# Exploring side-chain replacements in a minibinder against a CGNR zinc finger protein

Target, a zinc finger CGNR domain-containing protein from Hyphomicrobiales: MPFLGSRLWIDFANSAPVALGDFLATPEGWARWLAAAGLKVGSGLKGAADANLADVHALRAALQRLFDALETGSRPAAPDLDLVNRHLVAGAAPPQFAWRDGRLLVERQEAGDMDPLVAIATDFADFATHYERARLRHCANPECSLIFYDTARNGTRRWCSMSACGNRHKVRSHRMRAAKLECS

Starting design, a 66-residue minibinder: NDVEAELEKMREEIKKKFGEDSPYFHMFELMFDRWLKKASKNSKIRELAANYLYNYFAEAMEEASQ

Folding the sequences together gives this model.
């Protein structure tokens, strides 16, 4: 995934960066975001046009607050957990036995077949029990608004904070762009 | 000025490399449309947004080249 957050639920929480505005402000923006994330866009109008953007925005806000609680070691707010749980419950698809090719199998729903908000809530649930708090980070520049989970082995990922707070990174980014522009 | 021209060039490179139906092209179109439509009077914010677009997709282009 070309997203910066390292997790589907964090990339969703980043879908309204201050620098670019809300990617999910319109059904068209929601549909493009889903396509980019590899999630179910839906058939016909159901995926994008029938999306309740209020529900989309509410889950995003809850996950942003949950990120902050996890990062600081604070108690998650009950309403935020309740909202995530409502999507998990609504999307519950218990595994089912099937007999195929002379074998008894247990079949489970794939993430690509889930309702997108259910898939996002499920990614949060899978993450929330196995994470290192010190790797949850905000960009140091308040104008950036981006959050991420640092997956580098030694925690050296300098996502966005260098472009906002580090003169060395800004200069390097300018020189890298200038070099690519002049490379012809 | 030159920032928009460079983003247009990157748009064409992404389209050529990944195709118009790819997740990468969809995301670039979304980010670029927001950048063009965002009526920010603060040139630092517009430059920061352009840096996000450029670096984000430059990294994706390098990883996909293998």
């Amino acid at each position: 995934m070309p997203f910066l957050g390292s997790r589907l639920w964090i990339d969703f929480a980043n879908s309204a960066p201050v620098a670019l505005g809300d990617f999910l402000a319109t059904p068209e923006g929601w549909a493009r975001w889903l396509a980019a994330a590899g999630l179910k866009v839906g058939s016909g109008l159901k995926g994008a046009a029938d999306a309740n953007l209020a529900d989309v925005h509410a889950l995003r806000a809850a996950l942003q607050r949950l990120f902050d609680a996890l990062e600081t070691g604070s108690r998650p707010a009950a309403p935020d957990l309740d909202l995530v749980n409502r999507h998990l419950v609504a999307g519950a698809a218990p595994p089912q036995f099937a007999w195929r090719d002379g074998r008894l199998l247990v079949e489970r729903q794939e993430a690509g077949d889930m309702d997108p908000l259910v898939a996002i809530a499920t990614d949060f649930a899978d993450f929330a029990t196995h994470y290192e708090r010190a790797r949850l980070r905000h960009c140091a520049n308040p104008e950036c608004s981006l959050i991420f989970y640092d997956t580098a082995r030694n925690g050296t990922r300098r996502w966005c904070s260098m472009s906002a707070c580090g003169n060395r990174h800004k200069v390097r980014s300018h020189r890298m762009r200038a070099a690519k522009l002049e490379c012809s | 000025n030159d920032v928009e021209a460079e983003l247009e060039k990157m748009r064409e490179e992404i389209k050529k490399k990944f195709g118009e139906d790819s997740p990468y092209f969809h995301m670039f179109e979304l980010m670029f449309d927001r950048w063009l439509k965002k009526a920010s009077k603060n040139s630092k914010i517009r430059e920061l947004a352009a840096n996000y677009l450029y670096n984000y997709f430059a990294e994706a282009m390098e990883e996909a080249s293998q």

The binder initially meets the target through its second and third helices. The site combines a target helix bearing R32, W33, A35 and A36 with loops that offer the nonpolar side chains of P2, F3, L4, A19, L20 and F23. Target L20 is central, with binder M31, R34, W35, A49 and L53 gathered around it.

All structures and binding effects described here are computed, not measured. Each round makes one or more replacements in the template, the best design so far, and is judged against it.

## Round 1: E29R + L30F

With E29R + L30F, predicted affinity is lower, and the starting design remains the template. Both positions lie on binder helix 2, where E29 rests against target R32 and L30 fits among target F23, G29, R32 and W33.

The variant cannot be placed reliably, so its contacts are unknown. An arginine beside target R32 may be repelled, and phenylalanine may be too bulky for the leucine's space. Either replacement could be responsible.

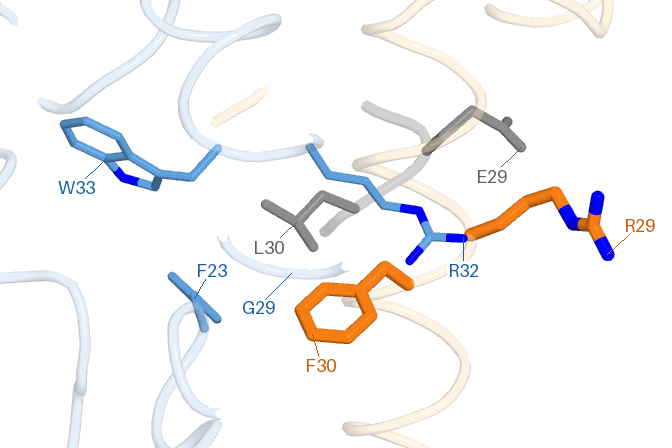
L30F and E29R near target F23, G29, R32 and W33, with old side chains in gray, new ones in orange and target residues in blue. These views use one predicted model apiece and draw its polar contacts as dashes; the description keeps to bonds found in a majority of the models.

## Round 2: H26Y + Y52H

The modelled interface deteriorates under H26Y + Y52H, and the pair is dropped. In the template, H26 on helix 2 touches target A35, while Y52 on helix 3 touches target A19.

Both partners are alanines, whose methyl groups offer only nonpolar contact. A smaller, polar histidine at 52 might cover such a surface poorly, or a tyrosine at 26 might not fit. Without a dependable pose, these remain guesses.

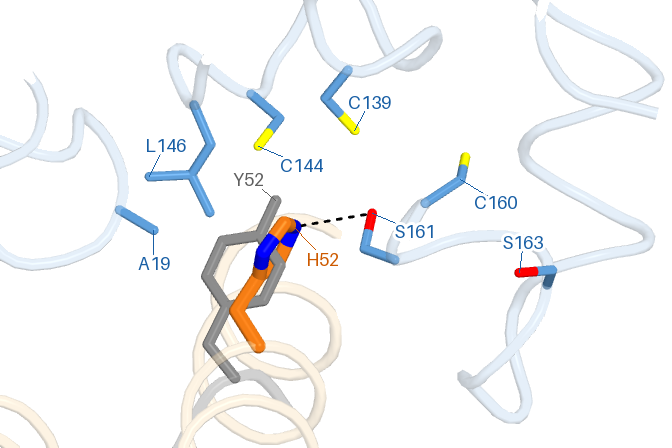
Y52H shown with target A19, C144, L146, C160 and neighboring residues.

## Round 3: R34E + L48K + Y56E

R34E + L48K + Y56E lowers predicted affinity, leaving the template unchanged. Binder R34 on helix 2 hydrogen-bonds to the backbone of target L20 and lies against L20 and F23. On helix 3, L48 only grazes target N141, and Y56 covers target L4.

The new arrangement is uncertain. Glutamates at 34 and 56 would bring negative charges next to oily side chains, a plausible cost, but their effects cannot be separated from that of L48K.

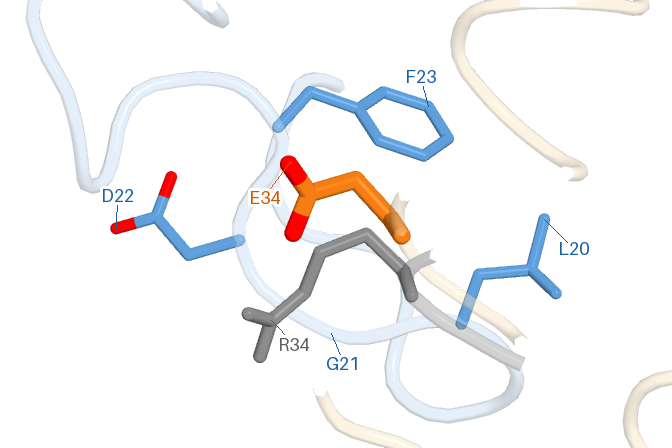
R34E beside target L20, G21, D22 and F23.

## Round 4: E6L

E6L leaves predicted affinity about the same and is not kept. Binder E6 sits on helix 1 with no consistent target contact in this template, so there may be little to lose by removing it. The variant's pose is unresolved and offers no evidence that leucine finds a partner.

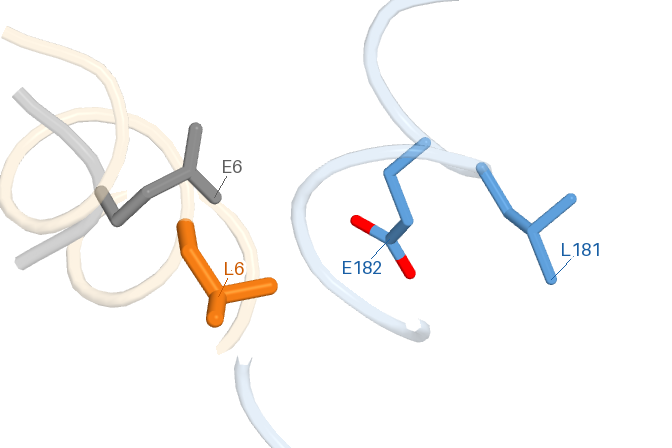
E6L with target L181 and E182.

## Round 5: M27H

After M27H, the modelled interface deteriorates, so methionine stays. From binder helix 2, M27 nestles against target F3 and A36.

Because this replacement is made alone, the loss belongs to position 27. No trustworthy pose emerges for the variant, but a flexible, nonpolar methionine probably suits a phenyl ring and a methyl group better than a rigid, polar histidine does.

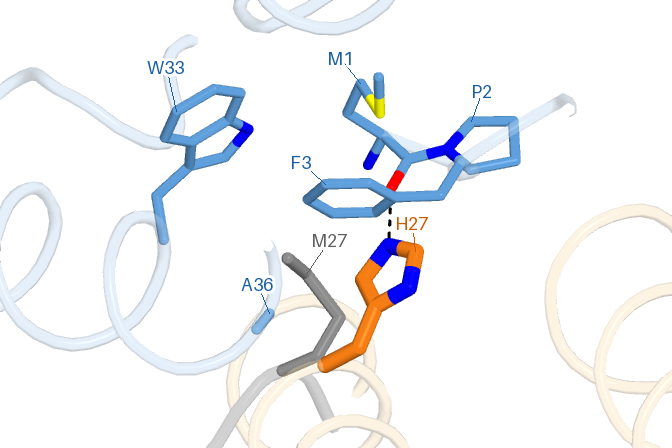
M27H with target M1, P2, F3, W33 and A36.

## Round 6: L30I + Y56E

Predicted affinity is lower for L30I + Y56E, and neither is retained. The template's L30 lies against target F23, G29, R32 and W33, and its Y56 against target L4. Where the new side chains settle is unclear.

Isoleucine keeps the hydrophobicity of leucine but branches closer to the backbone, which may spoil the fit. Glutamate trades an aromatic surface for a charge. Y56E also appears in round 3, making it a suspect, although neither round isolates it.

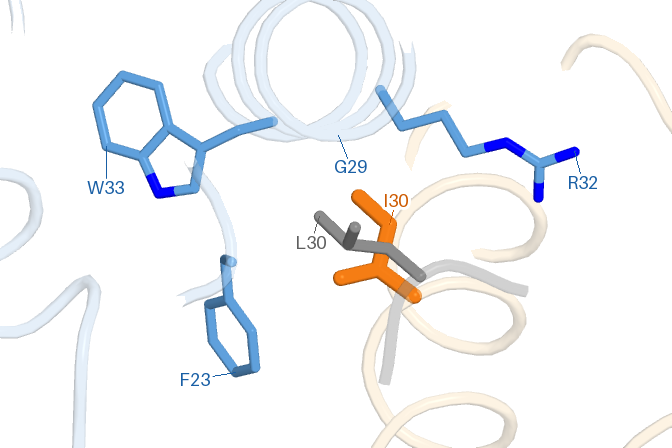
L30I among target F23, G29, R32 and W33.

## Round 7: L48F

With L48F, the modelled interface improves greatly, and this variant becomes the template. Where leucine on binder helix 3 only brushes target N141, phenylalanine lies against target A19, E143, C144 and C165. The broad ring appears to bridge loops that the smaller side chain cannot span.

Other contacts follow. Binder H26 now touches target R32, and binder K44 and E47 form salt bridges with target E143 and K170, respectively. The gain from one replacement may thus extend beyond its own side chain.

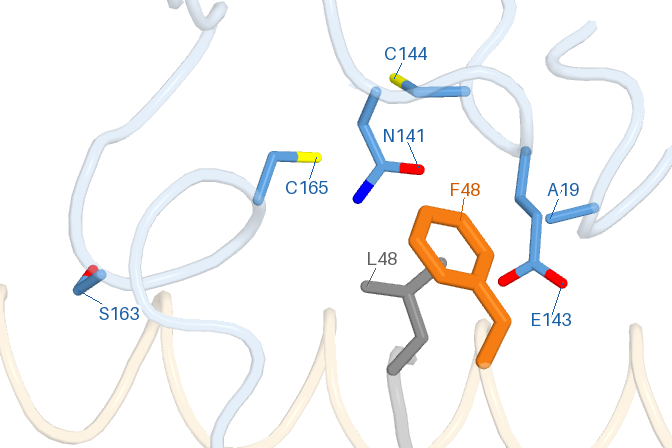
L48F with target A19, N141, E143, C144, S163 and C165.

## Round 8: D2Q + V3F + E63R

D2Q + V3F + E63R gives much lower predicted affinity and is discarded. On the template's helix 1, D2 skims target R172 and V3 rests on target V171. E63, on helix 3, has no regular partner.

The variant has no well-defined placement. Removing two acidic residues and adding an arginine makes the binder more positive, which could be unfavorable near target R172. Still, these sparse contacts do not explain so large a loss.

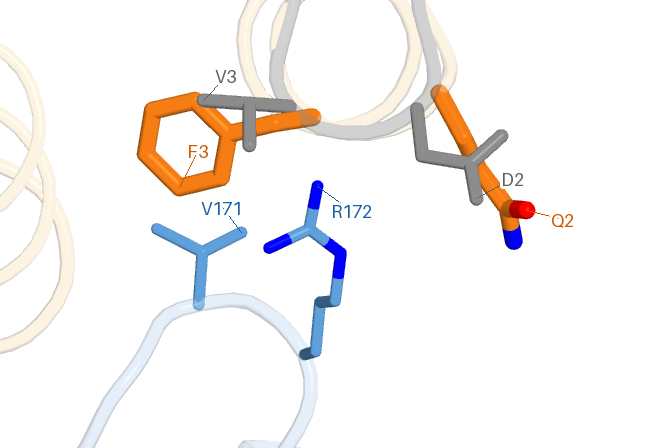
V3F and D2Q near target V171 and R172, with the variant laid onto the earlier design's pose.

## Round 9: V3F + H26L + R34F

Predicted affinity is higher with V3F + H26L + R34F, and all three enter the template. Binder F34 gives up arginine's hydrogen bond to the target L20 backbone but lies along L20, G21, D22 and F23. Binder L26 loses histidine's hydrogen bond and packing with target R32 while keeping A35 and A36, which suit a nonpolar partner.

Target R32 instead gains a salt bridge with binder D33 and a backbone hydrogen bond with E29, and binder Y52 reaches target L146. Meanwhile, binder P23 and E29 lose their packing against target A36 and R32, and the E47 salt bridge disappears.

Binder F3 makes no steady contact, so the helix 2 replacements are the likelier contributors, though none is isolated. V3F, also present in round 8, is evidently tolerated in this combination.

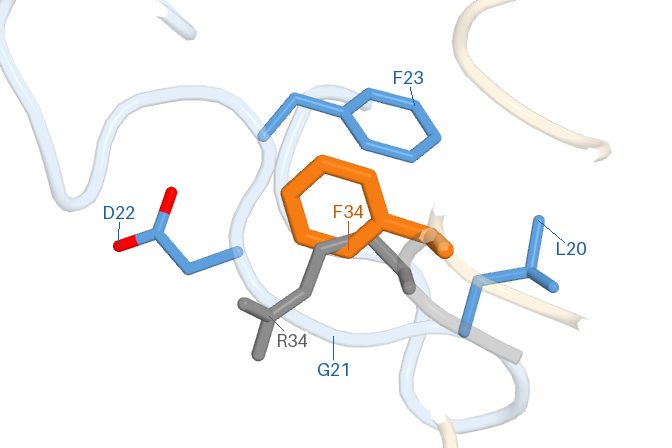
R34F alongside target L20, G21, D22 and F23.

## Round 10: K38F + N55L

Under K38F + N55L, the modelled interface deteriorates sharply, and the template stands. Binder K38 on helix 2 hydrogen-bonds to the backbone of target V18 and leans on A19 and L20. Binder N55 on helix 3 touches target S163.

Neither new side chain can form a conventional hydrogen bond. That may matter beside an exposed backbone and a serine, though the variant's position is too uncertain to confirm it.

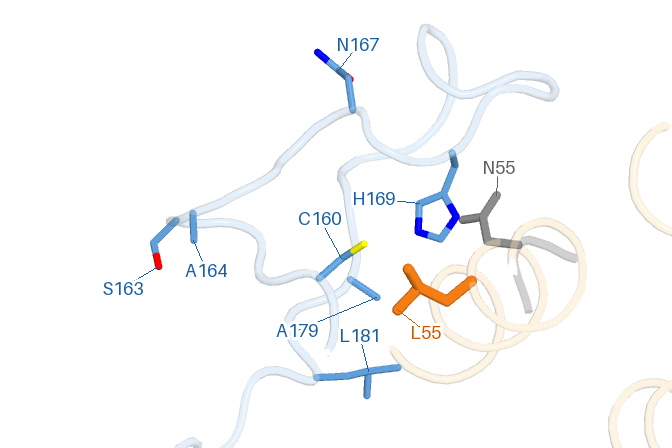
N55L with target C160, S163, A164, N167, H169 and other nearby residues.

## Round 11: Y24E + K38M

Y24E + K38M results in far lower predicted affinity and is set aside. On the template's helix 2, Y24 contacts target M1, while K38 engages the target loop from V18 to L20.

No reliable pose is available. Methionine resembles lysine's long stem but lacks its charged tip, and glutamate removes the ring at 24. Together with round 10, this suggests that lysine matters at 38, although an accompanying replacement could explain each loss.

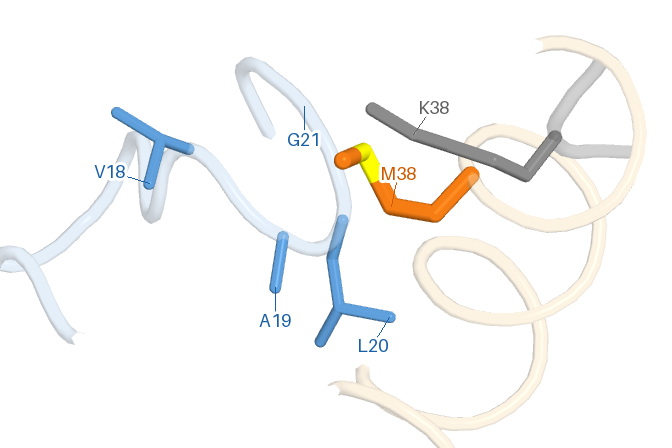
K38M beside target V18, A19, L20 and G21, with the variant superimposed on the earlier design's pose.

## Round 12: P23G + Y52F

The modelled interface improves with P23G + Y52F, which is carried forward. Binder F52 keeps tyrosine's contacts with target L146, C160, A164 and C165 and adds L4. Losing the hydroxyl plausibly lets the ring settle into this largely nonpolar patch.

On binder helix 2, P23 only grazes target M1 and A36, and G23 only A36. Glycine could nevertheless help by relaxing the backbone, so the pair shares the credit.

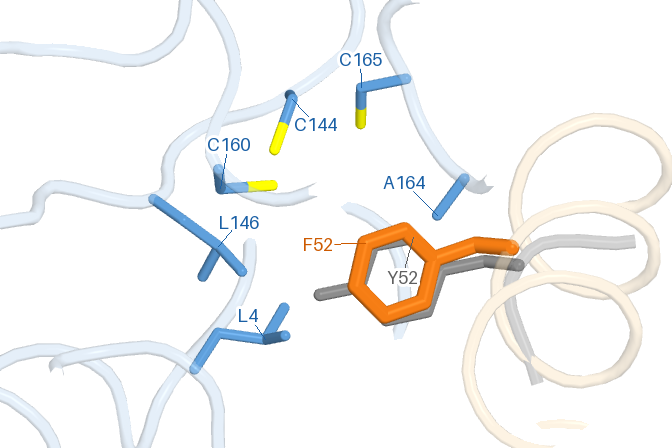
Y52F among target L4, C144, L146, C160, A164 and C165.

## Round 13: G23W + N55Y + A58S

For G23W + N55Y + A58S, predicted affinity is much lower, so the template is unchanged. Binder G23 lies just within reach of target A36. On helix 3, N55 makes a backbone hydrogen bond with target S163 and touches S163 and H174, while A58 has no lasting contact.

The variant cannot be positioned with confidence. Large rings may crowd positions 23 and 55, and serine favors a helix less than alanine does. As in round 10, a large loss accompanies the removal of N55 without being traceable to it.

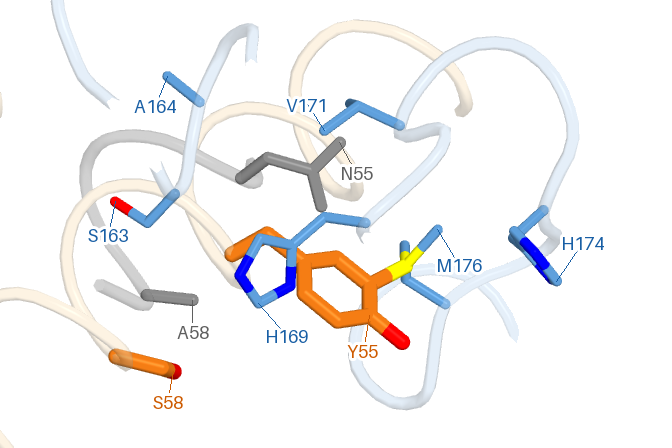
N55Y and A58S with target S163, A164, H169, V171, H174 and M176.

## Round 14: E29D + Y56F

E29D + Y56F leaves predicted affinity essentially unchanged and is not adopted. Binder D29 keeps the backbone hydrogen bond with target R32 and adds a salt bridge to it. Binder F56 retains target L4 and also reaches target F3 and S161.

The added contacts do not explain the flat result. Their benefit may be offset by the cost of stripping water from polar groups, or the replacements may cancel each other.

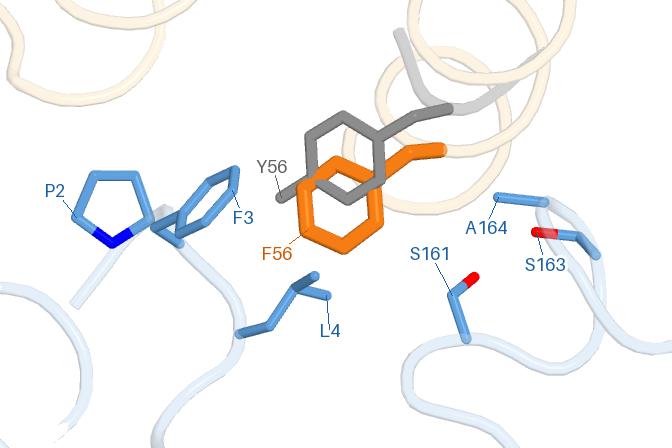
Y56F with target P2, F3, L4, S161, S163 and A164.

## Round 15: K38Y + N51K

With K38Y + N51K, the modelled interface deteriorates, and the pair is rejected. In this template, K38 rests on target L20, which Y38 hardly reaches. Binder N51 on helix 3 touches target V171 and hydrogen-bonds to its backbone, whereas K51 finds no stable partner.

The binder also shifts, and its Y54 loses contact with target H174. Either replacement may have loosened an anchor that helps set the pose.

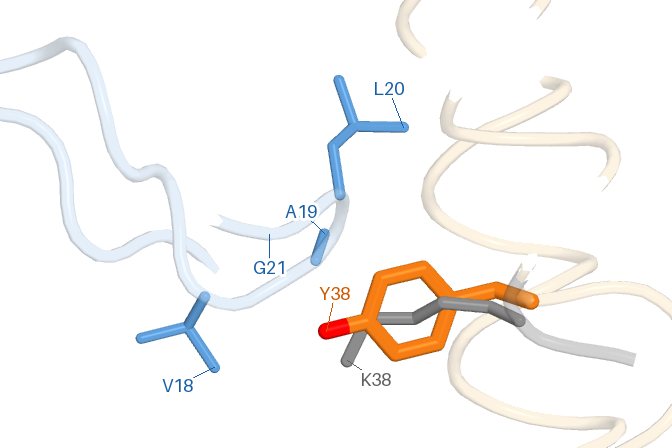
K38Y near target V18, A19, L20 and G21.

## The final design

The best design is the template from round 12, carrying V3F + P23G + H26L + R34F + L48F + Y52F. Its predicted affinity is far higher than that of the starting design, and its interface is modelled with confidence.

Final sequence: NDFEAELEKMREEIKKKFGEDSGYFLMFELMFDFWLKKASKNSKIREFAANFLYNYFAEAMEEASQ

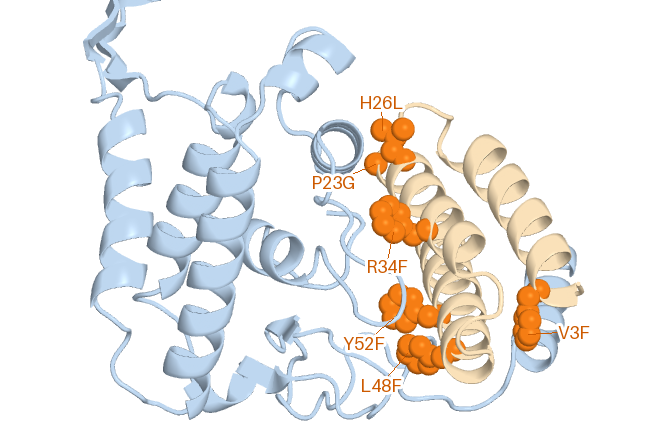
The whole final complex, with the target in pale blue, the binder in pale orange and side chains that differ from the start as orange spheres.

## What this target wants from a binder

The predictions favor a nonpolar face across binder helices 2 and 3. The clearest case is phenylalanine at 48, spanning target A19, E143, C144 and C165. With support only from combined replacements, they also favor phenylalanine at 34 along the target L20 loop, phenylalanine at 52 near target L146, and leucine at 26 against target A35 and A36. Binder M27, L30, M31, W35 and an aromatic residue at 56 complete this face.

Around it, the favored design keeps polar side chains: acidic residues at 29 and 33 for target R32, lysine at 38 beside target L20, and asparagines at 51 and 55 for target V171 and S163.

The predictions argue against histidine at 27. Less directly, they discourage glutamate at 24, 34 or 56, histidine at 52, reshaping L30, lysine at 51, and hydrophobic or aromatic substitutes for K38 and N55.